# Working through an antibody interface on CheY

A leucine near the end of a helix sits in the middle of this site, with an arginine and a serine just before it and a short loop just after. The target is the chemotaxis protein CheY from Thalassospira, and the binder is an antibody Fv. All structures and outcomes here are model predictions, so experiments could tell a different story.

Target: MVSIIDDDESVRSATASLLRSLGYNVRTFSEARSFLDHPERDDTTCIITDIQMPSMTGLELQQVLLAEHSQIPMIFVTGFPNEQSEKVVRRNGAKGFFAKPFQAQELIDCLEDILSRSD

Starting Fv: VH: EVQLVESGGGLVKPGGSLRLSCAASGFTFSDSEMNWVRQAPGKGLEWVGRIDVKAEGSPTDYAAPVKGRFTISRDDSKNTLYLQMNSLKSEDTAVYYCTTLLYDSDSGRAQQYWGQGTLVTVSS VL: QSVLTQPPSVSGAPGQRVTISCTGSSSSMGDNYLVYWYQQLPGTAPKLIIYGNNRRASGVPDRFSASKSGPSASLAITGLQAEDEADYYCQSHNYANPDLTVFGTGTKVTVL

Predicted structure:
Amino acid sequence: MVSIIDDDESVRSATASLLRSLGYNVRTFSEARSFLDHPERDDTTCIITDIQMPSMTGLELQQVLLAEHSQIPMIFVTGFPNEQSEKVVRRNGAKGFFAKPFQAQELIDCLEDILSRSD
Amino acid sequence: EVQLVESGGGLVKPGGSLRLSCAASGFTFSDSEMNWVRQAPGKGLEWVGRIDVKAEGSPTDYAAPVKGRFTISRDDSKNTLYLQMNSLKSEDTAVYYCTTLLYDSDSGRAQQYWGQGTLVTVSS
Amino acid sequence: QSVLTQPPSVSGAPGQRVTISCTGSSSSMGDNYLVYWYQQLPGTAPKLIIYGNNRRASGVPDRFSASKSGPSASLAITGLQAEDEADYYCQSHNYANPDLTVFGTGTKVTVL
């Protein structure tokens, strides 16, 4: 299961459609707390999250999961890319960081690299 | 084991209606996008339409030749995909397949699954 | 209205390389499109060979490869074998606007 977290409905829907077109099972969330509180969240094999979200940012989500000792790989996508945000999420173990609009092939390649190794 | 089994094909007159079913098993049907593809005898493949998952609102999309006449639906509680075909024309004569693309964790690649097909003949 | 144009046939001797082109436009094979390739042996249902522009489906041998560049896609078969004699179809799928999904015209591969 790939979990997509993004407060922008059109981006969330398009990303989900892309991944389902490649055969992935996808679950979507409009906010980070909905993911954290989901009863089946532990079936997630990769998280794709926006950074700038209401209530809880993608960075705050990453920090919560690190505090819980989660090993779930994370890919970050953002409409507001900057070097400092990228450095922080990568230092905390992010597997990918992409500016919106992202190139589909780069996201696909990143995701397949993650899933082939996390078996 | 993933299985898709179409049913409901048959002979129908122009202007008539048929409802096709696709019974699914061996995967989580509610998490999967489903497609209908048809092939007229001796001809190439033609995409008919698709339906996405309930979590996305089960949106549907159709090829231009069938839009307005065909309706795709799903019943996740019965693991069944449907194609309602109305105002049938002779050019709708084809074998109809249901299909889905699934990730195979053992290979790290996707695999597409097809039913055996069901023949729809539209003839006077 | 949209169509993906493929050559009606291509041929090659055993062991050779053949390529099949699939040509559209920005409105049928642009940036939001993924290309798929299907093999159909005589009297059988189609089989997926390539998905996501260049990814081999599970169980497909390495001698099949594909690429997409702008409104054009190509399937290559190296080390051509007798069992590769089949009809091949490209398909474009717009993941942002799925009603733009279309199959190509089909190509018969003949092994000489």
């Amino acid at each position: 299961m790939v979990s997509i977290i993004d407060d922008d409905e059109s981006v969330r829907s398009a990303t989900a459609s892309l991944l389902r077109s490649l055969g992935y099972n996808v679950r979507t969330f409009s906010e980070a707390r909905s993911f954290l509180d989901h009863p089946e969240r532990d079936d997630t094999t990769c998280i794709i999250t926006d950074i700038q979200m209401p209530s809880m940012t993608g960075l705050e989500l990453q920090q919560v999961l690190l505090a819980e000792h989660s090993q779930i790989p994370m890919i970050f996508v953002t409409g507001f890319p900057n070097e400092q945000s990228e450095k922080v999420v990568r230092r905390n173990g992010a597997k990918g960081f992409f500016a919106k609009p992202f190139q589909a092939q780069e996201l696909i390649d990143c995701l397949e690299d993650i899933l082939s190794r996390s078996d | 084991e993933v299985q898709l089994v179409e049913s409901g094909g048959g002979l129908v007159k122009p202007g008539g209606s048929l409802r096709l079913s696709c019974a699914a098993s061996g995967f989580t049907f509610s998490d999967s996008e489903m497609n209908w593809v048809r092939q007229a005898p001796g001809k190439g493949l033609e995409w008919v339409g698709r339906i996405d998952v309930k979590a996305e609102g089960s949106p549907t999309d159709y090829a231009a030749p069938v839009k307005g006449r065909f309706t795709i639906s799903r019943d996740d509680s019965k693991n069944t995909l449907y194609l309602q075909m109305n105002s049938l024309k002779s050019e709708d004569t084809a074998v109809y397949y249901c299909t889905t693309l699934l990730y195979d964790s053992d290979s790290g690649r996707a695999q597409q699954y097809w039913g055996q097909g069901t023949l729809v003949t539209v003839s006077s | 209205q949209s169509v993906l144009t493929q050559p009606p046939s291509v041929s090659g001797a055993p062991g050779q390389r053949v390529t099949i082109s699939c040509t559209g436009s920005s409105s049928s094979m642009g940036d939001n499109y993924l290309v798929y390739w299907y093999q159909q042996l005589p009297g059988t249902a189609p089989k997926l060979i390539i998905y996501g522009n260049n990814r081999r489906a599970s169980g497909v041998p390495d001698r099949f490869s594909a690429s997409k560049s702008g409104p054009s896609a190509s399937l290559a078969i190296t080390g051509l074998q007798a069992e590769d004699e089949a009809d091949y179809y490209c398909q474009s799928h717009n993941y942002a606007n799925p009603d733009l999904t279309v199959f190509g015209t089909g190509t018969k591969v003949t092994v000489l």

Numbering is sequential along each chain. Antibody residues are marked heavy or light, and unmarked residues belong to CheY. Each mutant is compared with the template, meaning the best design so far.

## The helix carrying Arg20 and Leu22

The first mutant combines heavy S105D and R109N with light Y36Q and Y95L. Neither heavy residue has a steady contact. Light Tyr36 hydrogen-bonds to the Ser21 backbone, while light Tyr95 lies against Leu18 and Ala104 and bonds to Ser17 through its backbone. Predicted affinity is far lower, with no reliable pose. Losing the tyrosines is the likeliest cause, though neither is tested alone.

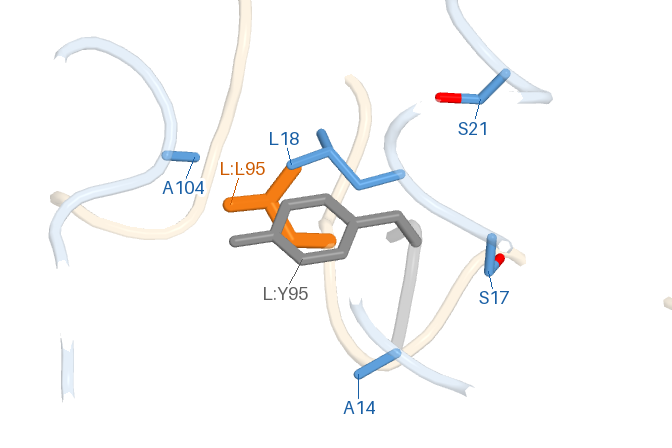
Light Y95L near Ser17, Leu18 and Ala104, with the old side chain gray, the new one orange and target residues blue. The close-ups each come from a single predicted structure, whose polar contacts are dashed; a bond that most other predictions lack is treated as absent in the text.

Next come heavy D52E and L101D. Heavy Asp52 only grazes Arg20, whereas heavy Leu101 rests on Leu22 and Gly23. The pair is predicted to be strongly deleterious, and the complex cannot be placed with confidence. Burying a carboxylate against a leucine is probably costly.

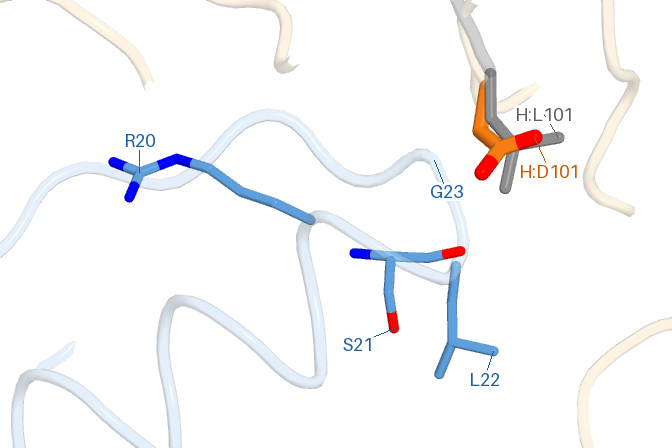
Heavy L101D beside Leu22 and Gly23.

Heavy D52W, V53K and Y103M arrive with light G52Y. Heavy Asp52 and Val53 sit by Arg20, heavy Tyr103 contacts Tyr24 and pairs backbones with Gly23, and light Gly52 skims Leu22 and Gln105. This mutant is predicted to bind much worse, and its pose is uncertain. The added rings may not fit, and lysine may repel Arg20.

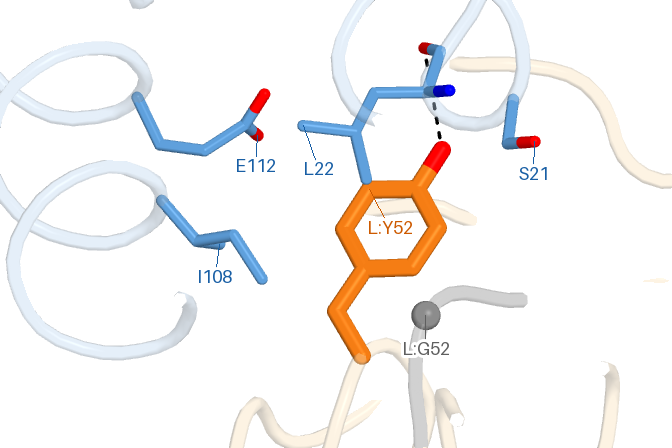
Light G52Y near Ser21, Leu22, Ile108 and Glu112.

Heavy A110L enlarges a residue that brushes Leu22, and light R55G removes an arginine that leans on Ile108 and forms a salt bridge with Glu112. Predicted affinity is much lower, and no dependable pose emerges. Either the missing charge pair or crowding near Leu22 could be responsible.

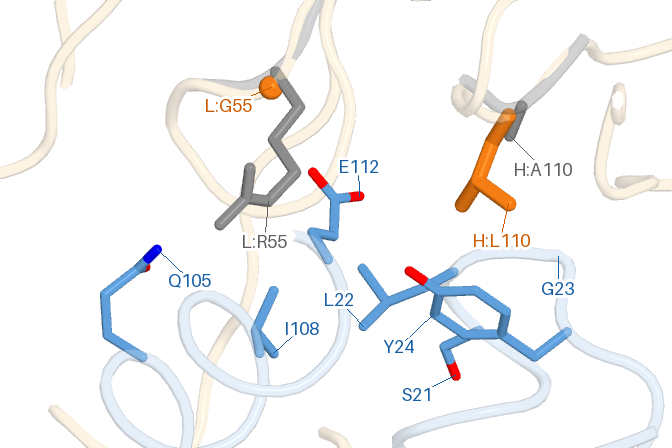
Light R55G and heavy A110L, laid onto the template's pose, near Leu22, Ile108 and Glu112.

## The rim of Leu22

Heavy L101S shortens the side chain covering Leu22 and Gly23, and heavy S105N alters a residue with no steady contact. The mutant is predicted to bind more weakly. Heavy Ser101 hardly reaches the target and heavy Asn105 stays clear. Light His93 loses its hydrogen bond to Ser21, although other light residues gain contacts with Ser21, Gln105 and Ile108. These apparently cannot make up for the lost nonpolar cover.

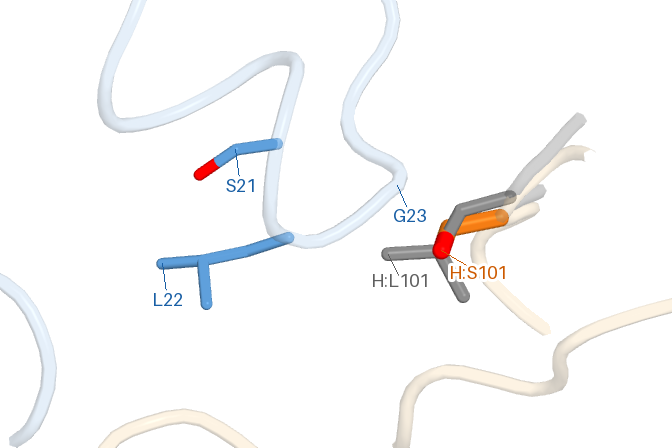
Heavy L101S beside Ser21, Leu22 and Gly23.

Heavy Y103N replaces the ring against Tyr24, while light L34Y replaces the leucine against Leu18 and Leu22. Together they are predicted to be deleterious. Heavy Asn103 keeps the Gly23 backbone bond but loses Tyr24, and light Tyr34 adds contact with Ser21. Heavy Asp31 and Asp52 gain salt bridges to Arg27 and Arg20, so the lost ring contact may matter more than those charge pairs.

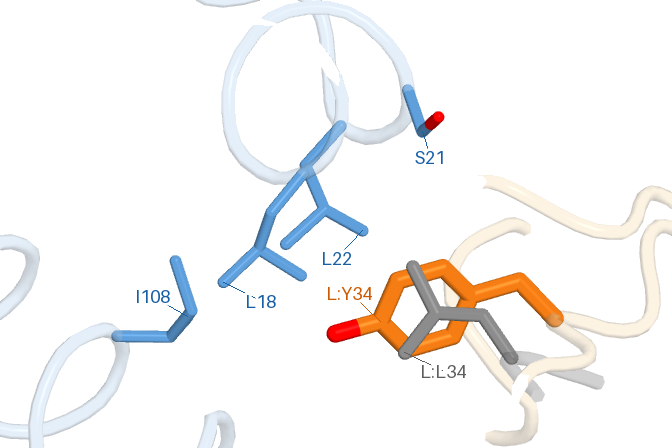
Light L34Y among Leu18, Ser21 and Leu22.

Light Y36M and Y51M replace the tyrosine bonded to Ser21 and a framework tyrosine lying against Leu22. The Fv is predicted to bind far more weakly, without a trustworthy pose. Methionine has neither a hydroxyl nor a rigid flat face, which may explain it.

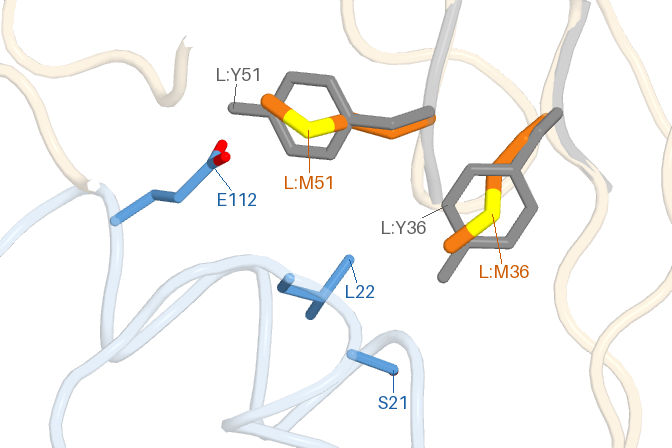
Light Y36M and Y51M near Ser21, Leu22 and Glu112.

## The flanks: Arg20, Asn25 and the C-terminus

Heavy D52N and G108H change residues in faint contact with Arg20 and Glu112, respectively. Predicted affinity is higher, and this becomes the template. Heavy His108 meets Ser116 and hydrogen-bonds to Asp119, while heavy Asn52 still only grazes Arg20. Light Tyr95 settles against Ser17, as heavy Val53 eases off Arg20 and light Arg55 sits less snugly on Glu112. The added reach may help, but either replacement could account for the gain.

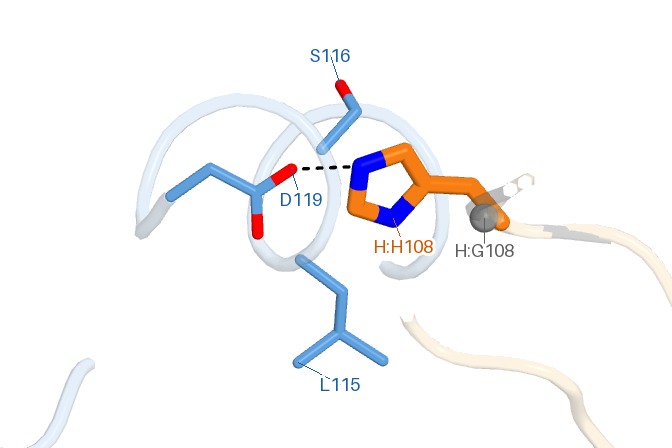
Heavy G108H near Leu115, Ser116 and Asp119.

Heavy E33V, E56L and Y103T are combined with light Y95D. Heavy Glu33 brushes Arg20 and heavy Glu56 forms a salt bridge with it; heavy Tyr103 meets Gly23 and Tyr24, and light Tyr95 meets Ser17 and Leu18. The set is predicted to be highly deleterious, leaving the pose unresolved. Removing both acids and both rings probably strips away too much.

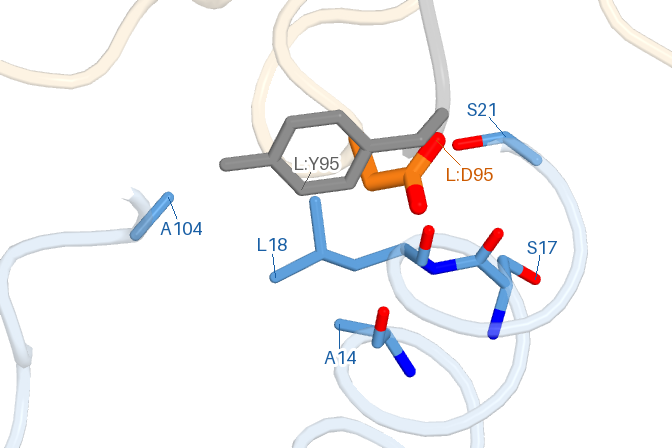
Light Y95D near Ser17, Leu18 and Ala104.

Heavy S32K and light M29F both alter residues lacking a steady contact. This mutant is predicted to bind more tightly and takes over as the template. Heavy Lys32 hydrogen-bonds to Asn25 and the Gly23 backbone, heavy Asp31 moves against Asn25, and light Arg55 closes on Glu112 again. Light Phe29 stays off the target, making the long lysine donor the more plausible contributor.

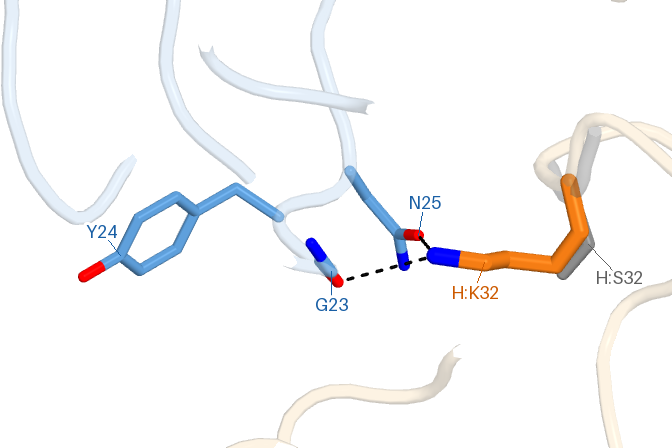
Heavy S32K beside Gly23, Tyr24 and Asn25.

Heavy N52Q and L101Y come with light L34Q and R55Q. Heavy Asn52 skims Arg20, both leucines touch Leu22, and light Arg55 now pairs with Asp109 as well as Glu112. Predicted affinity is lower. Heavy Gln52 bonds to Arg20 amid reshuffled contacts there, but heavy Tyr101 touches only Ser21 and light Gln34 only Leu18. Light Gln55 has no salt bridges, and light His93 lets go of Ser21. Uncovering Leu22 and losing the charge pairs likely outweigh the gains.

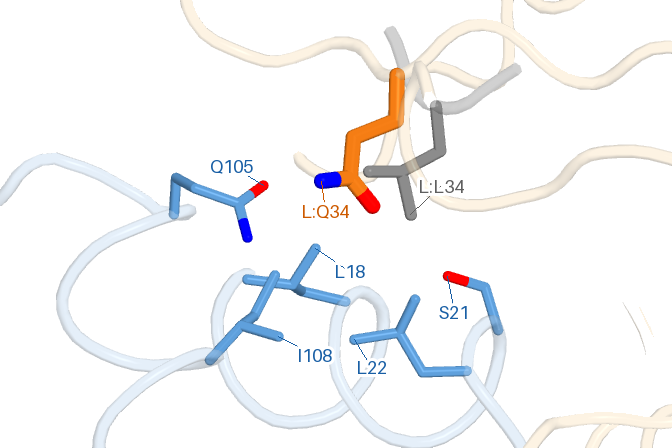
Light L34Q near Leu18, Ser21 and Leu22.

## Where the CDR3 loops meet CheY

The next replacements are heavy D106G and A110S with light A96V and D99S. Only heavy Ala110 touches the target, lightly, at Leu22. The combination is predicted to be beneficial and becomes the template. Heavy Ser110 hydrogen-bonds to the Leu22 backbone, heavy Gly106 grazes Asp119, light Val96 brushes Ala14, and light Ser99 stays clear. The small donor may be the reason, though shedding acids near an acidic surface could also help.

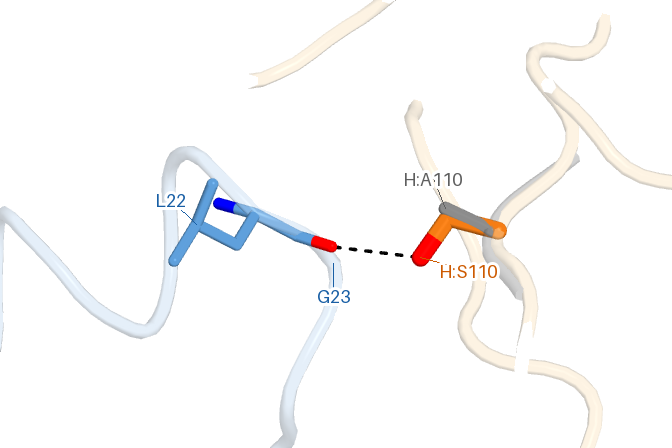
Heavy A110S beside Leu22 and Gly23.

Heavy L101P and light Y95G replace the side chains against Leu22 and Gly23, and against Ser17 and Leu18. The result is predicted to bind far worse. Heavy Pro101 meets Ser21 and Gly23 but misses Leu22, and light Gly95 is nearly out of contact. Despite new light-chain contacts elsewhere, the hydrogen bonds from heavy Tyr103 and light His93 vanish, suggesting that the loops have shifted.

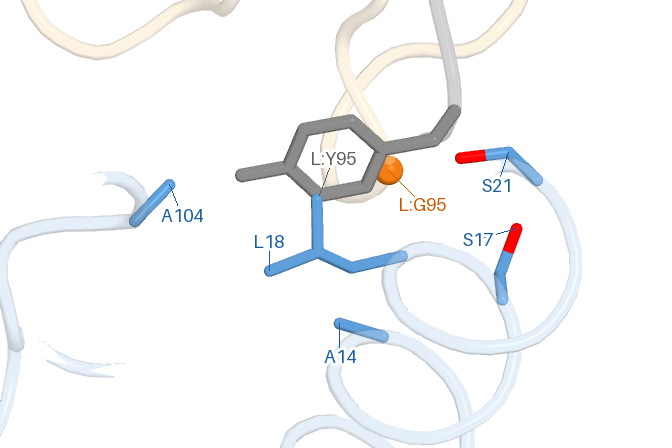
Light Y95G near Ala14, Ser17 and Leu18.

Heavy D31T, Y103F and H108N accompany light Y95N. In that order, the old residues contact Asn25, Gly23 and Tyr24, Ser116 and Asp119, and Ser17 and Leu18. Predicted affinity is far lower. Heavy Thr31 bonds to Asn25 and heavy Phe103 preserves the tyrosine's contacts, but heavy Asn108 loses Asp119. Light Asn95 loses Ser17 and light His93 releases Ser21, so CDR-L3 is a plausible source of the drop.

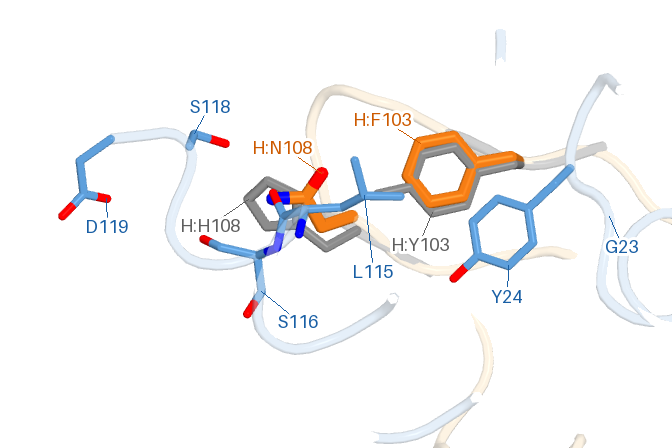
Heavy H108N and Y103F near Gly23, Tyr24, Ser116 and Asp119.

Heavy L101I changes the leucine on Leu22 and Gly23, while heavy H108G removes the histidine at Ser116 and Asp119. The pair is predicted to be neutral, so the template stays. Heavy Ile101 keeps the leucine's contacts, and heavy Gly108 just skims Glu112. Isoleucine seems an adequate substitute, and the histidine looks dispensable here unless the two effects cancel.

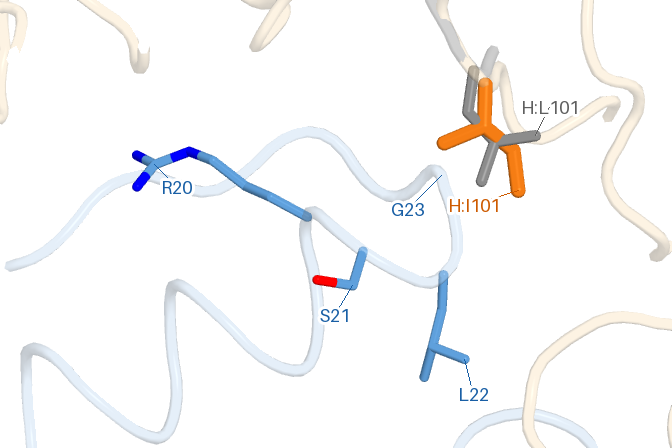
Heavy L101I beside Ser21, Leu22 and Gly23.

## The whole interface

The best design carries heavy S32K, D52N, D106G, G108H and A110S, plus light M29F, A96V and D99S. It is predicted to bind far better than the starting Fv, with a confidently modelled interface.

Final Fv: VH: EVQLVESGGGLVKPGGSLRLSCAASGFTFSDKEMNWVRQAPGKGLEWVGRINVKAEGSPTDYAAPVKGRFTISRDDSKNTLYLQMNSLKSEDTAVYYCTTLLYDSGSHRSQQYWGQGTLVTVSS VL: QSVLTQPPSVSGAPGQRVTISCTGSSSSFGDNYLVYWYQQLPGTAPKLIIYGNNRRASGVPDRFSASKSGPSASLAITGLQAEDEADYYCQSHNYVNPSLTVFGTGTKVTVL

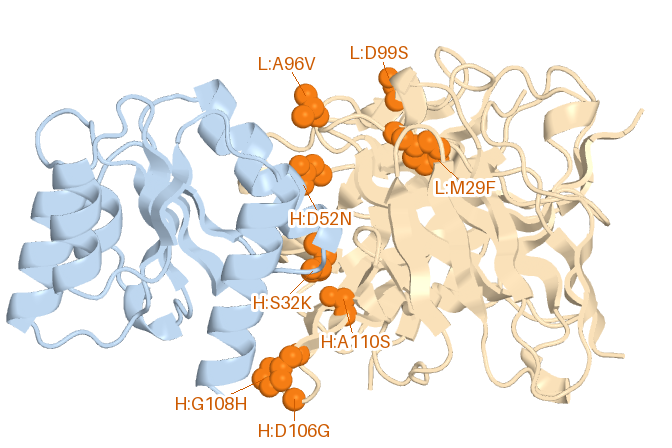
The final complex, with CheY pale blue, the Fv pale orange and side chains that differ from the start as orange spheres.

Because replacements come in groups, the preferences at single positions are inferences. The predictions favor nonpolar cover for Leu22: leucine or isoleucine at heavy 101, leucine at light 34 and tyrosine at light 51. They also favor rings at heavy 103 against Tyr24 and light 95 against Leu18, with light Tyr36 and His93 bonding to Ser21.

Around that core, they favor heavy Glu56 opposite Arg20, light Arg55 opposite Asp109 and Glu112, and donors such as heavy Lys32 and Ser110 for the backbone of Gly23 and Leu22. Reaching Asp119 appears optional. What they disfavor is a polar residue or proline at heavy 101, giving up the interface rings, or trading cover of Leu22 for polar contacts at the edge.